# Editing a minibinder against a Streptomyces SnoaL-like domain-containing protein

Target sequence: MPAPAASAGRYPAGDTGARELLEKVGTKGDSALVESLRPTSADYRAVFRPDFAGRAERFYRTRFWGGSPVPPGPWAQQGQTELKMWKATTEEIRDWTPAVRSNFPGGYADVKDEFNSGLTVYTWRYTRPGAERGLFFNGLVHVNGHWALFPKPWYVLHQ

Starting binder, 88 residues: DELIEKLKGMSIDEKFEELEKAIEIINRLVNSEDEEDRKIFEENLEEIAEFFEVLSDDFKSDSENKERFYKIADGSSPKFFPYLILIF

Folding the sequences together gives this model.
């Protein structure tokens, strides 16, 4: 029985599932939920083009998921009770549209051609009510029937 | 805010010195056996994130400075590196 089934069963694809997942990990922490975001080998091949997929899998397995546990949350700081979300398709990222330039970290420009088509990538921020500042995150993708995390994929290029 | 103001007045080399100092302090906090030290790190993520954002803005247009930044960041403790990728 595969480990990814936990997120697949509770959080459907699309904006609703993303919001529910991110609210949960942001406010209450959940080590099992965070672990369920670990991509499988198939996920890397579905998200990234062939040569990059292998590099990404090695990077995330050794530097992000390997060794110490990924922070189980809560990912929001105390008082950061608002969740702001942005998204783009992998085609929009490749085209480096004005919205992507505004809503995604600049490092995506370095890897904009490394994504396979047909996916949606989310960025998000936890803020205090009414505030613009807060912790900023990226790299949440629904792929192969579950949510998986690929934060800051341009770091793959600097390994 | 006081650290941010100091950063704005620094040369590039001074900013890299501050980055190295910050990572050393963070590595010490996250690896500490004292739970209060680990809590200090976890409770100050917003200020740490702002520090990294200000520094990365200064380096983003110069490929040599970007590579220097990534080399320094690569020296982060295994306990800190996931945070760096996740939020910093």
């Amino acid at each position: 029985m595969p480990a990814p089934a936990a997120s697949a069963g509770r959080y459907p694809a699309g904006d609703t599932g993303a919001r529910e997942l991110l609210e949960k990990v942001g406010t209450k922490g959940d080590s099992a939920l965070v672990e369920s975001l670990r991509p499988t080998s198939a996920d890397y091949r579905a998200v990234f083009r062939p040569d990059f997929a292998g590099r990404a899998e090695r990077f995330y397995r050794t530097r992000f998921w390997g060794g110490s546990p990924v922070p189980p949350g809560p990912w929001a700081q105390q008082g950061q009770t608002e969740l702001k979300m942005w998204k783009a398709t992998t085609e929009e990222i490749r085209d480096w549209t004005p919205a992507v330039r505004s809503n995604f970290p600049g490092g995506y420009a370095d890897v904009k051609d490394e994504f396979n088509s047909g996916l949606t990538v989310y960025t998000w921020r936890y803020t205090r009510p009414g505030a613009e500042r807060g912790l900023f995150f990226n790299g949440l993708v629904h792929v192969n029937g579950h949510w998986a995390l690929f934060p800051k994929p341009w770091y793959v290029l600097h390994q | 805010d006081e650290l941010i103001e100091k950063l704005k007045g620094m040369s590039i080399d001074e900013k890299f010195e501050e980055l190295e100092k910050a990572i050393e302090i963070i590595n010490r906090l996250v690896n500490s056996e004292d739970e209060e030290d680990r809590k200090i790190f976890e409770e100050n993520l917003e200020e740490i994130a702002e520090f990294f954002e200000v520094l990365s803005d200064d380096f983003k247009s110069d490929s040599e400075n970007k590579e220097r930044f990534y080399k320094i960041a690569d020296g982060s403790s295994p306990k800190f590196f996931p945070y760096l990728i996740l939020i910093f």

The site on this SnoaL-like protein includes hydrophobic side chains from helices (F59, F64, Y155) and strands (L135, F137), along with charged and polar residues such as R63, Q77, D110, R128 and H158. The binder meets it with helices 3, 4 and 5 and its final residue.

All structures and outcomes here are computed, so every statement about binding is a prediction rather than a measurement. Each mutant makes one edit to the running best, initially the starting binder, and is compared with it.

## 1. E43H

E43H, in helix 3, comes out about level in the prediction. Glutamate and histidine both only graze target Q77, which may explain why the charge matters little. A backbone hydrogen bond between binder L45 and target Q77 disappears at no evident cost. The running best keeps E43.

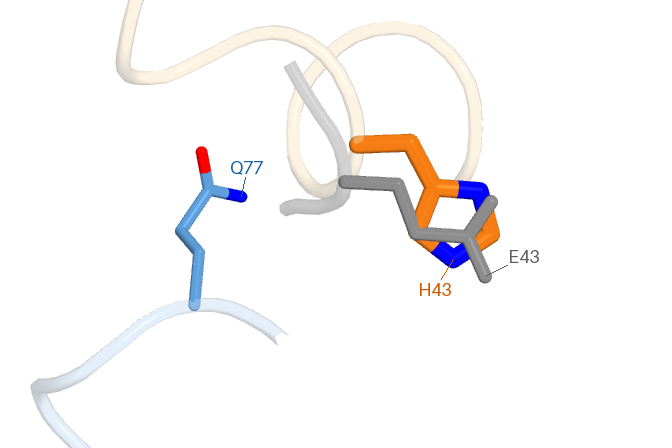
E43H beside target Q77, with the old side chain in gray, the new one in orange and target residues in blue. Dashes in these pictures mark polar contacts in a single prediction; a bond that most other predictions lack is treated as absent in the text.

## 2. Y70S

Y70S, in helix 4, comes out behind in the prediction. Tyrosine hydrogen-bonds to target W154 and rests against Y155 and H158, whereas serine reaches only H158. New contacts elsewhere, including a salt bridge from binder E53 to target R125, apparently cannot make up for the missing ring. Y70 stays.

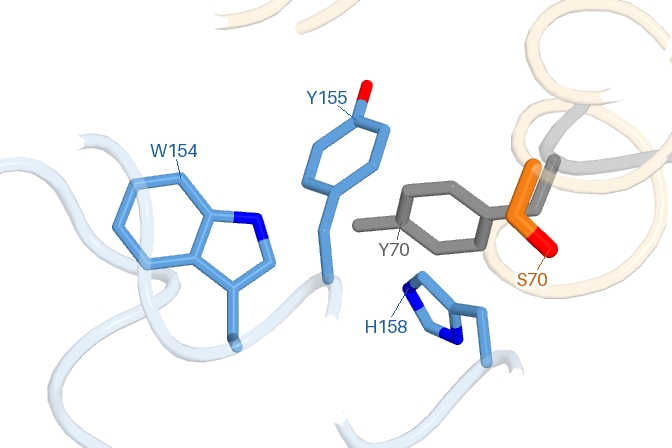
Y70S with target W154, Y155 and H158.

## 3. P82I

With P82I, in helix 5, the mutant comes out far ahead in the prediction. Proline touches only target F64. Isoleucine keeps that contact and extends to S68 and V70 in the adjoining target loop. The gain probably comes from covering more of this largely nonpolar surface, and restoring a backbone NH may also suit the helix. This mutant becomes the running best.

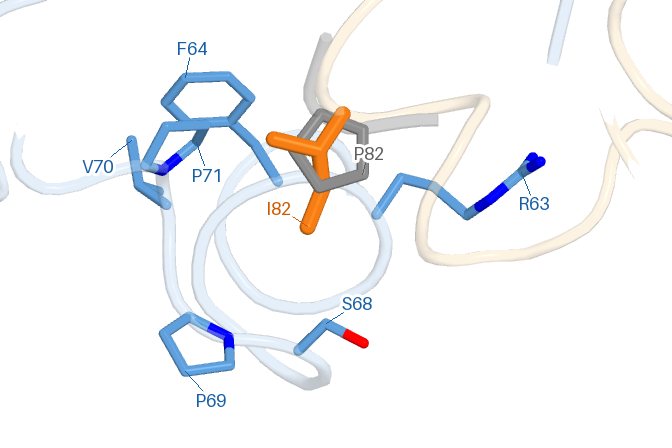
P82I with target F64, S68, V70 and their neighbors.

## 4. F81G

F81G, also in helix 5, falls far behind in the prediction. The phenyl ring lies against target F59, R63 and Y155, while glycine makes no lasting contact. Binder I85 now touches target R63, but binder D74 loses its backbone hydrogen bond to that arginine. Lost hydrophobic burial is the likely cause, perhaps compounded by glycine's flexibility. F81 is retained.

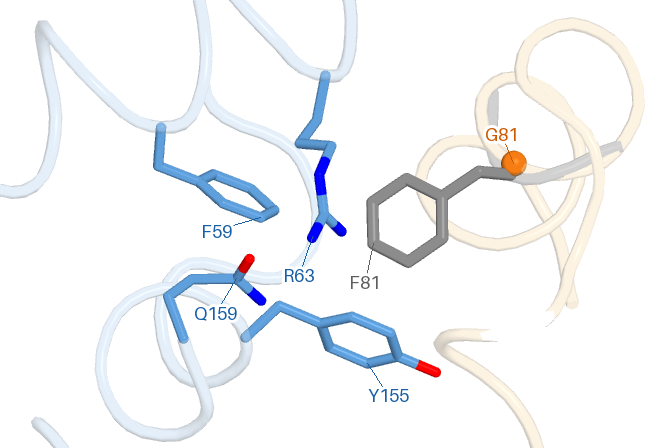
F81G with target F59, R63, Y155 and Q159.

## 5. E46S

The prediction is about even for E46S, in helix 3. Serine preserves the hydrogen bond to target Q80 but gives up glutamate's salt bridge to R128 and backbone hydrogen bond to Q77. Those interactions seem to add little, as can happen when water competes for polar groups. The edit is not carried forward.

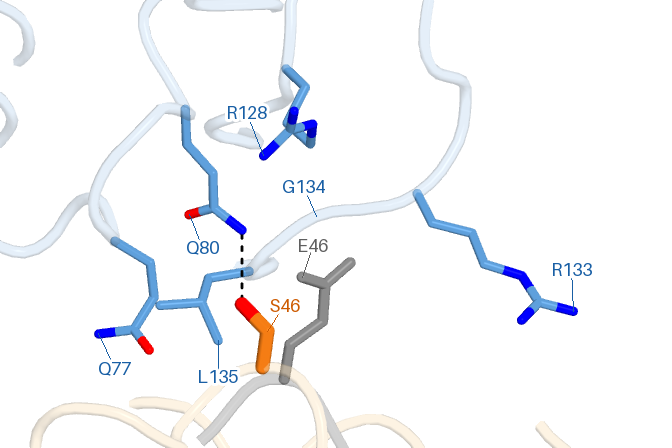
E46S near target Q77, Q80 and R128.

## 6. I85D

I85D, in helix 5, comes out far behind in the prediction. Isoleucine nestles among target F59, F64, P151 and Y155. With aspartate, the binder cannot be placed reliably, so there are no new contacts to interpret. A plausible reason is the cost of stripping water from a carboxylate in such nonpolar surroundings. I85 remains.

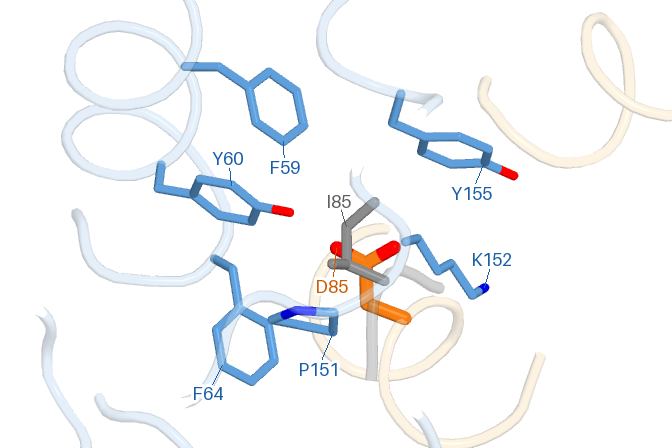
I85D amid target F59, F64, P151 and Y155.

## 7. Y70F

Y70F finishes level with the running best in the prediction. Removing the hydroxyl ends the hydrogen bond to target W154, but the ring still sits against W154, Y155 and H158. The salt bridge from binder E46 to target R128 also lapses. Set beside Y70S, this suggests that the ring matters more than the hydroxyl. Tyrosine is kept.

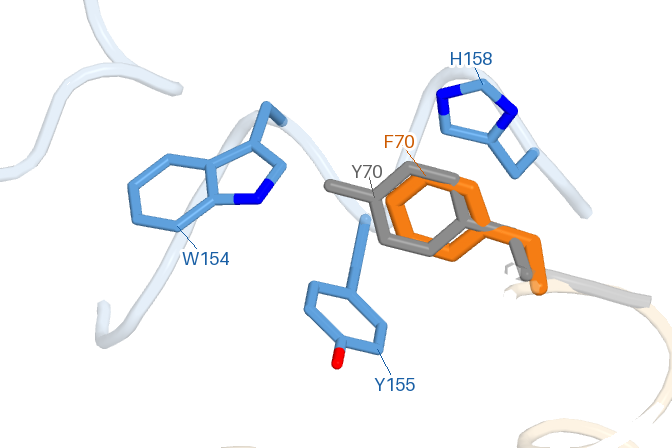
Y70F with target W154, Y155 and H158.

## 8. K66H

In the prediction, K66H in helix 4 comes out behind. Lysine forms a salt bridge with target D110, whereas histidine, shorter and usually neutral, finds no consistent partner. Unlike the ion pair at binder position 46, this one appears to contribute. K66 stays in place.

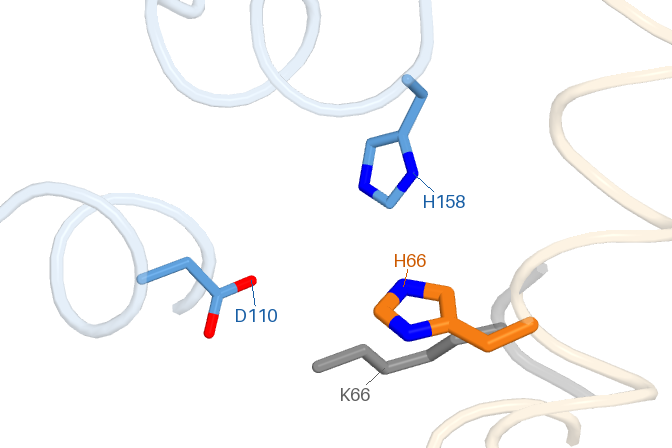
K66H near target D110 and H158.

## 9. E50D

E50D, in helix 3, leaves the prediction essentially unchanged. Aspartate is one methylene shorter than glutamate yet still pairs with target R133, perhaps because the flexible arginine can adjust. Both residues are acidic, so the comparison does not test whether the charge is needed. E50 remains.

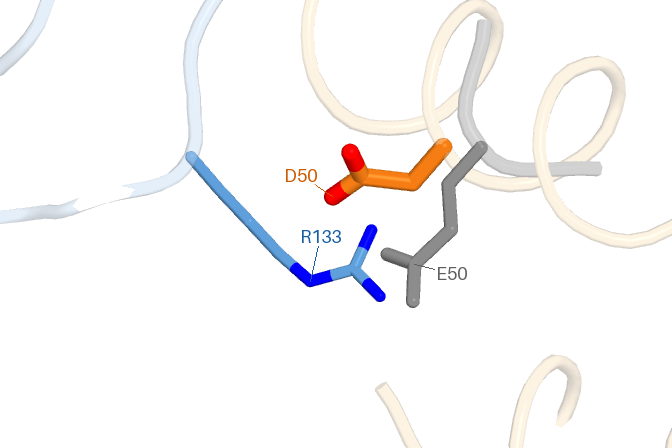
E50D beside target R133.

## 10. D74N

D74N, in helix 4, comes out ahead in the prediction. The salt bridge to target R63 is lost, while the backbone hydrogen bond to it survives. Asparagine adds hydrogen bonds to target Q159 and the backbone of H158. Its amide can donate as well as accept, which a charged carboxylate cannot, and this seems to outweigh the lost ion pair. The running best now carries D74N/P82I.

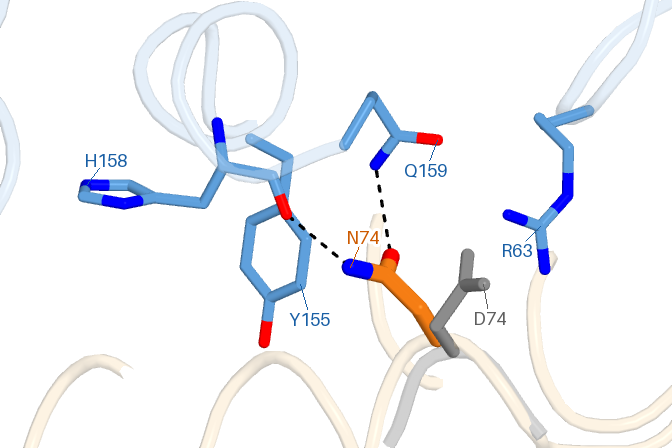
D74N with target R63, Y155, H158 and Q159.

## 11. I87F

For I87F, in helix 5, the prediction is roughly a tie. Phenylalanine keeps isoleucine's contacts with target L135 and F137 and adds P71 and W75. Binder I85 also comes to touch target K152, but binder L84 and F88 lose their backbone hydrogen bonds to that lysine. The gains and losses may cancel. I87 is retained.

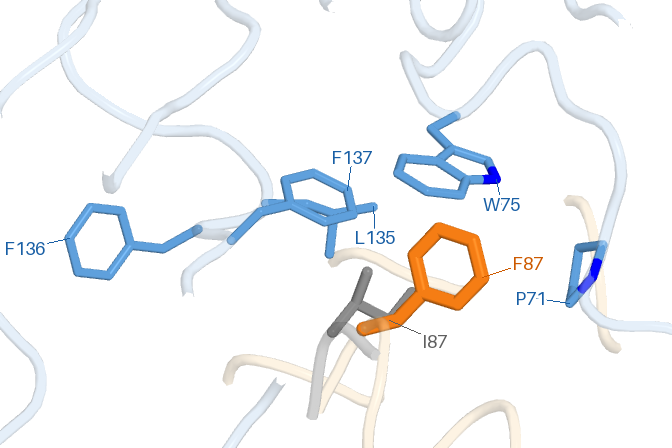
I87F with target P71, W75, L135, F136 and F137.

## 12. Y70H

Y70H comes out neither ahead nor behind in the prediction. Histidine loses tyrosine's hold on target W154 but still lies against Y155 and H158. Of the residues tried here, only serine lacks a ring and loses target Y155, so an aromatic contact with Y155 may be what counts. The running best keeps Y70.

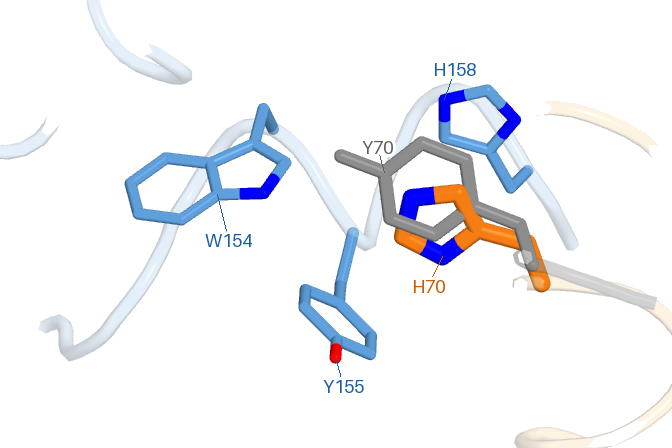
Y70H with target W154, Y155 and H158.

## 13. V54I

V54I, in helix 3, makes little difference to the prediction. Neither side chain has a persistent contact with the target, so the extra carbon has nothing there to cover. The salt bridge from binder E46 to target R128 again drops out without evident penalty. V54 stays.

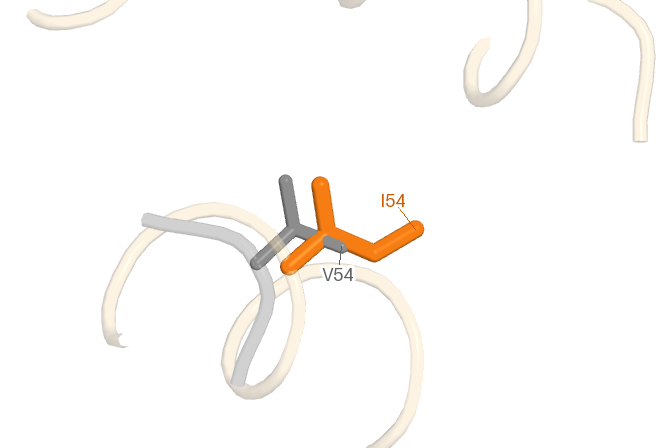
V54I, with no target residue near enough to be drawn.

## 14. I82P

I82P puts the mutant far behind in the prediction. Restoring proline removes the contacts with target S68 and V70 and leaves only F64. This mirrors mutant 3 and shows that isoleucine's predicted advantage persists with binder N74 present. I82 is kept.

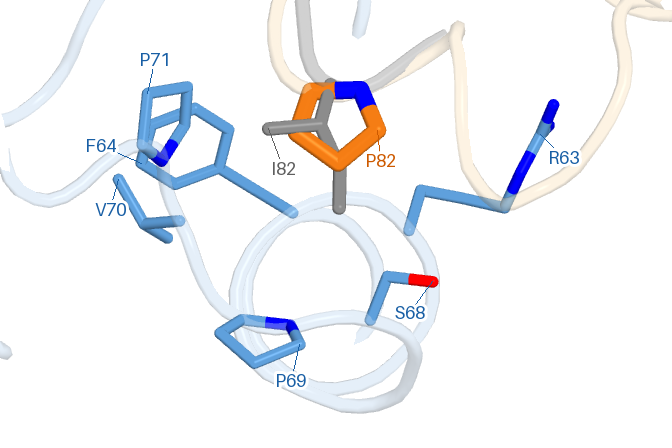
I82P with target F64, S68, V70 and their neighbors.

## 15. I85L

I85L draws level in the prediction. Leucine touches the same target residues as isoleucine, F59, F64, P151 and Y155, and binder E46 picks up a contact with target L135. Taken with I85D, this suggests that the pocket needs a nonpolar occupant but tolerates different branching. The edit is not adopted.

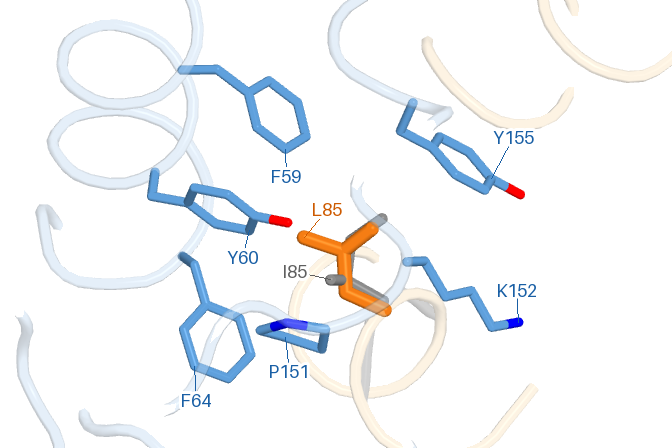
I85L amid target F59, F64, P151 and Y155.

## 16. N74S

N74S comes out behind in the prediction. The backbone hydrogen bond to target R63 persists, but those to H158 and Q159 vanish. Serine is probably too short to reach them, so removing the original negative charge does not seem sufficient by itself. N74 remains.

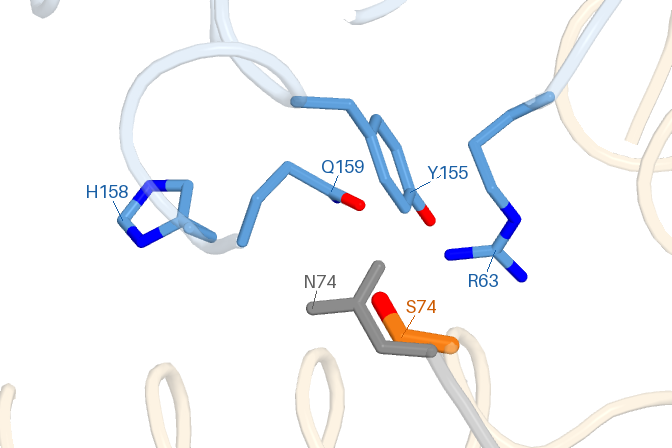
N74S with target R63, Y155, H158 and Q159.

## 17. L45I

With L45I, in helix 3, the prediction holds about steady. Both isomers lie against target Q77 and L135, consistent with their similar size and chemistry. Binder E46 gains a contact with target Q77, while binder E42 loses its backbone hydrogen bond to it. L45 is retained.

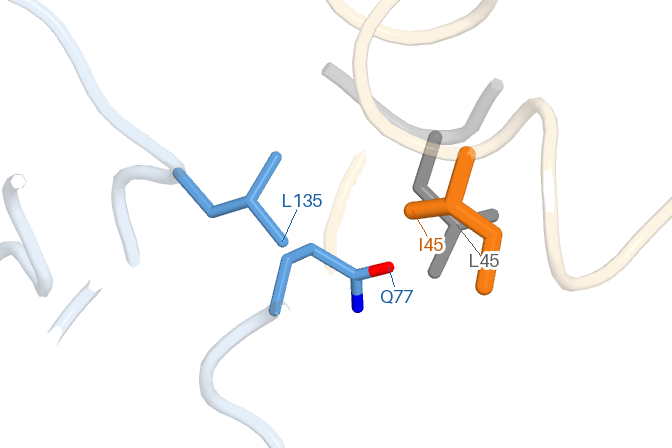
L45I with target Q77 and L135.

## The final design

The best design overall is D74N/P82I, which comes out far ahead of the starting binder in the prediction and has a confidently modeled interface.

Final sequence: DELIEKLKGMSIDEKFEELEKAIEIINRLVNSEDEEDRKIFEENLEEIAEFFEVLSDDFKSDSENKERFYKIANGSSPKFFIYLILIF

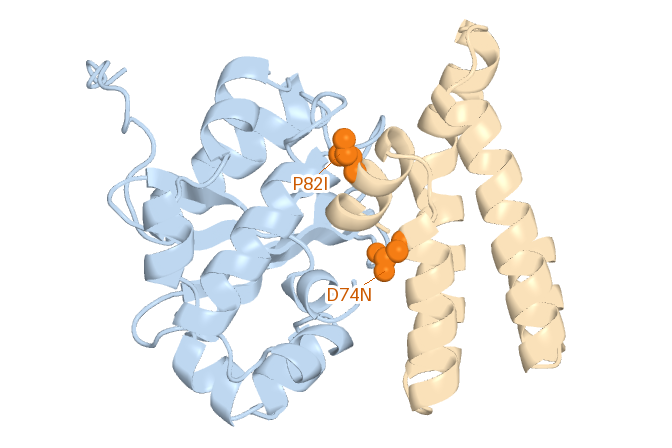
The final complex, with the target in pale blue, the binder in pale orange and the side chains changed by D74N/P82I as orange spheres.

## What this target wants from a binder

The predictions favor a hydrophobic face on helix 5. Binder position 81 is well served by phenylalanine against target F59, R63 and Y155. Position 82 favors isoleucine, which reaches target F64, S68 and V70, and position 85 takes isoleucine or leucine in the nonpolar pocket. Glycine at 81, proline at 82 and aspartate at 85 bring the largest predicted losses and are the choices to avoid. Position 87 accepts isoleucine or phenylalanine. Binder Y83 and L86 also lie against the target but are untested.

On helix 4, the predictions favor lysine over histidine at 66, opposite target D110, and an aromatic ring at 70, beside target Y155 and H158. At 74 they prefer asparagine to aspartate, apparently for its hydrogen bonds to target H158 and Q159. Serine at either 70 or 74 is predicted to weaken binding.

Helix 3 tolerates every edit tried, although several are conservative. Overall, the predictions favor covering the target's nonpolar surface and choosing polar side chains for their particular partners, since a salt bridge appears valuable at binder position 66 but dispensable at 46 and replaceable at 74.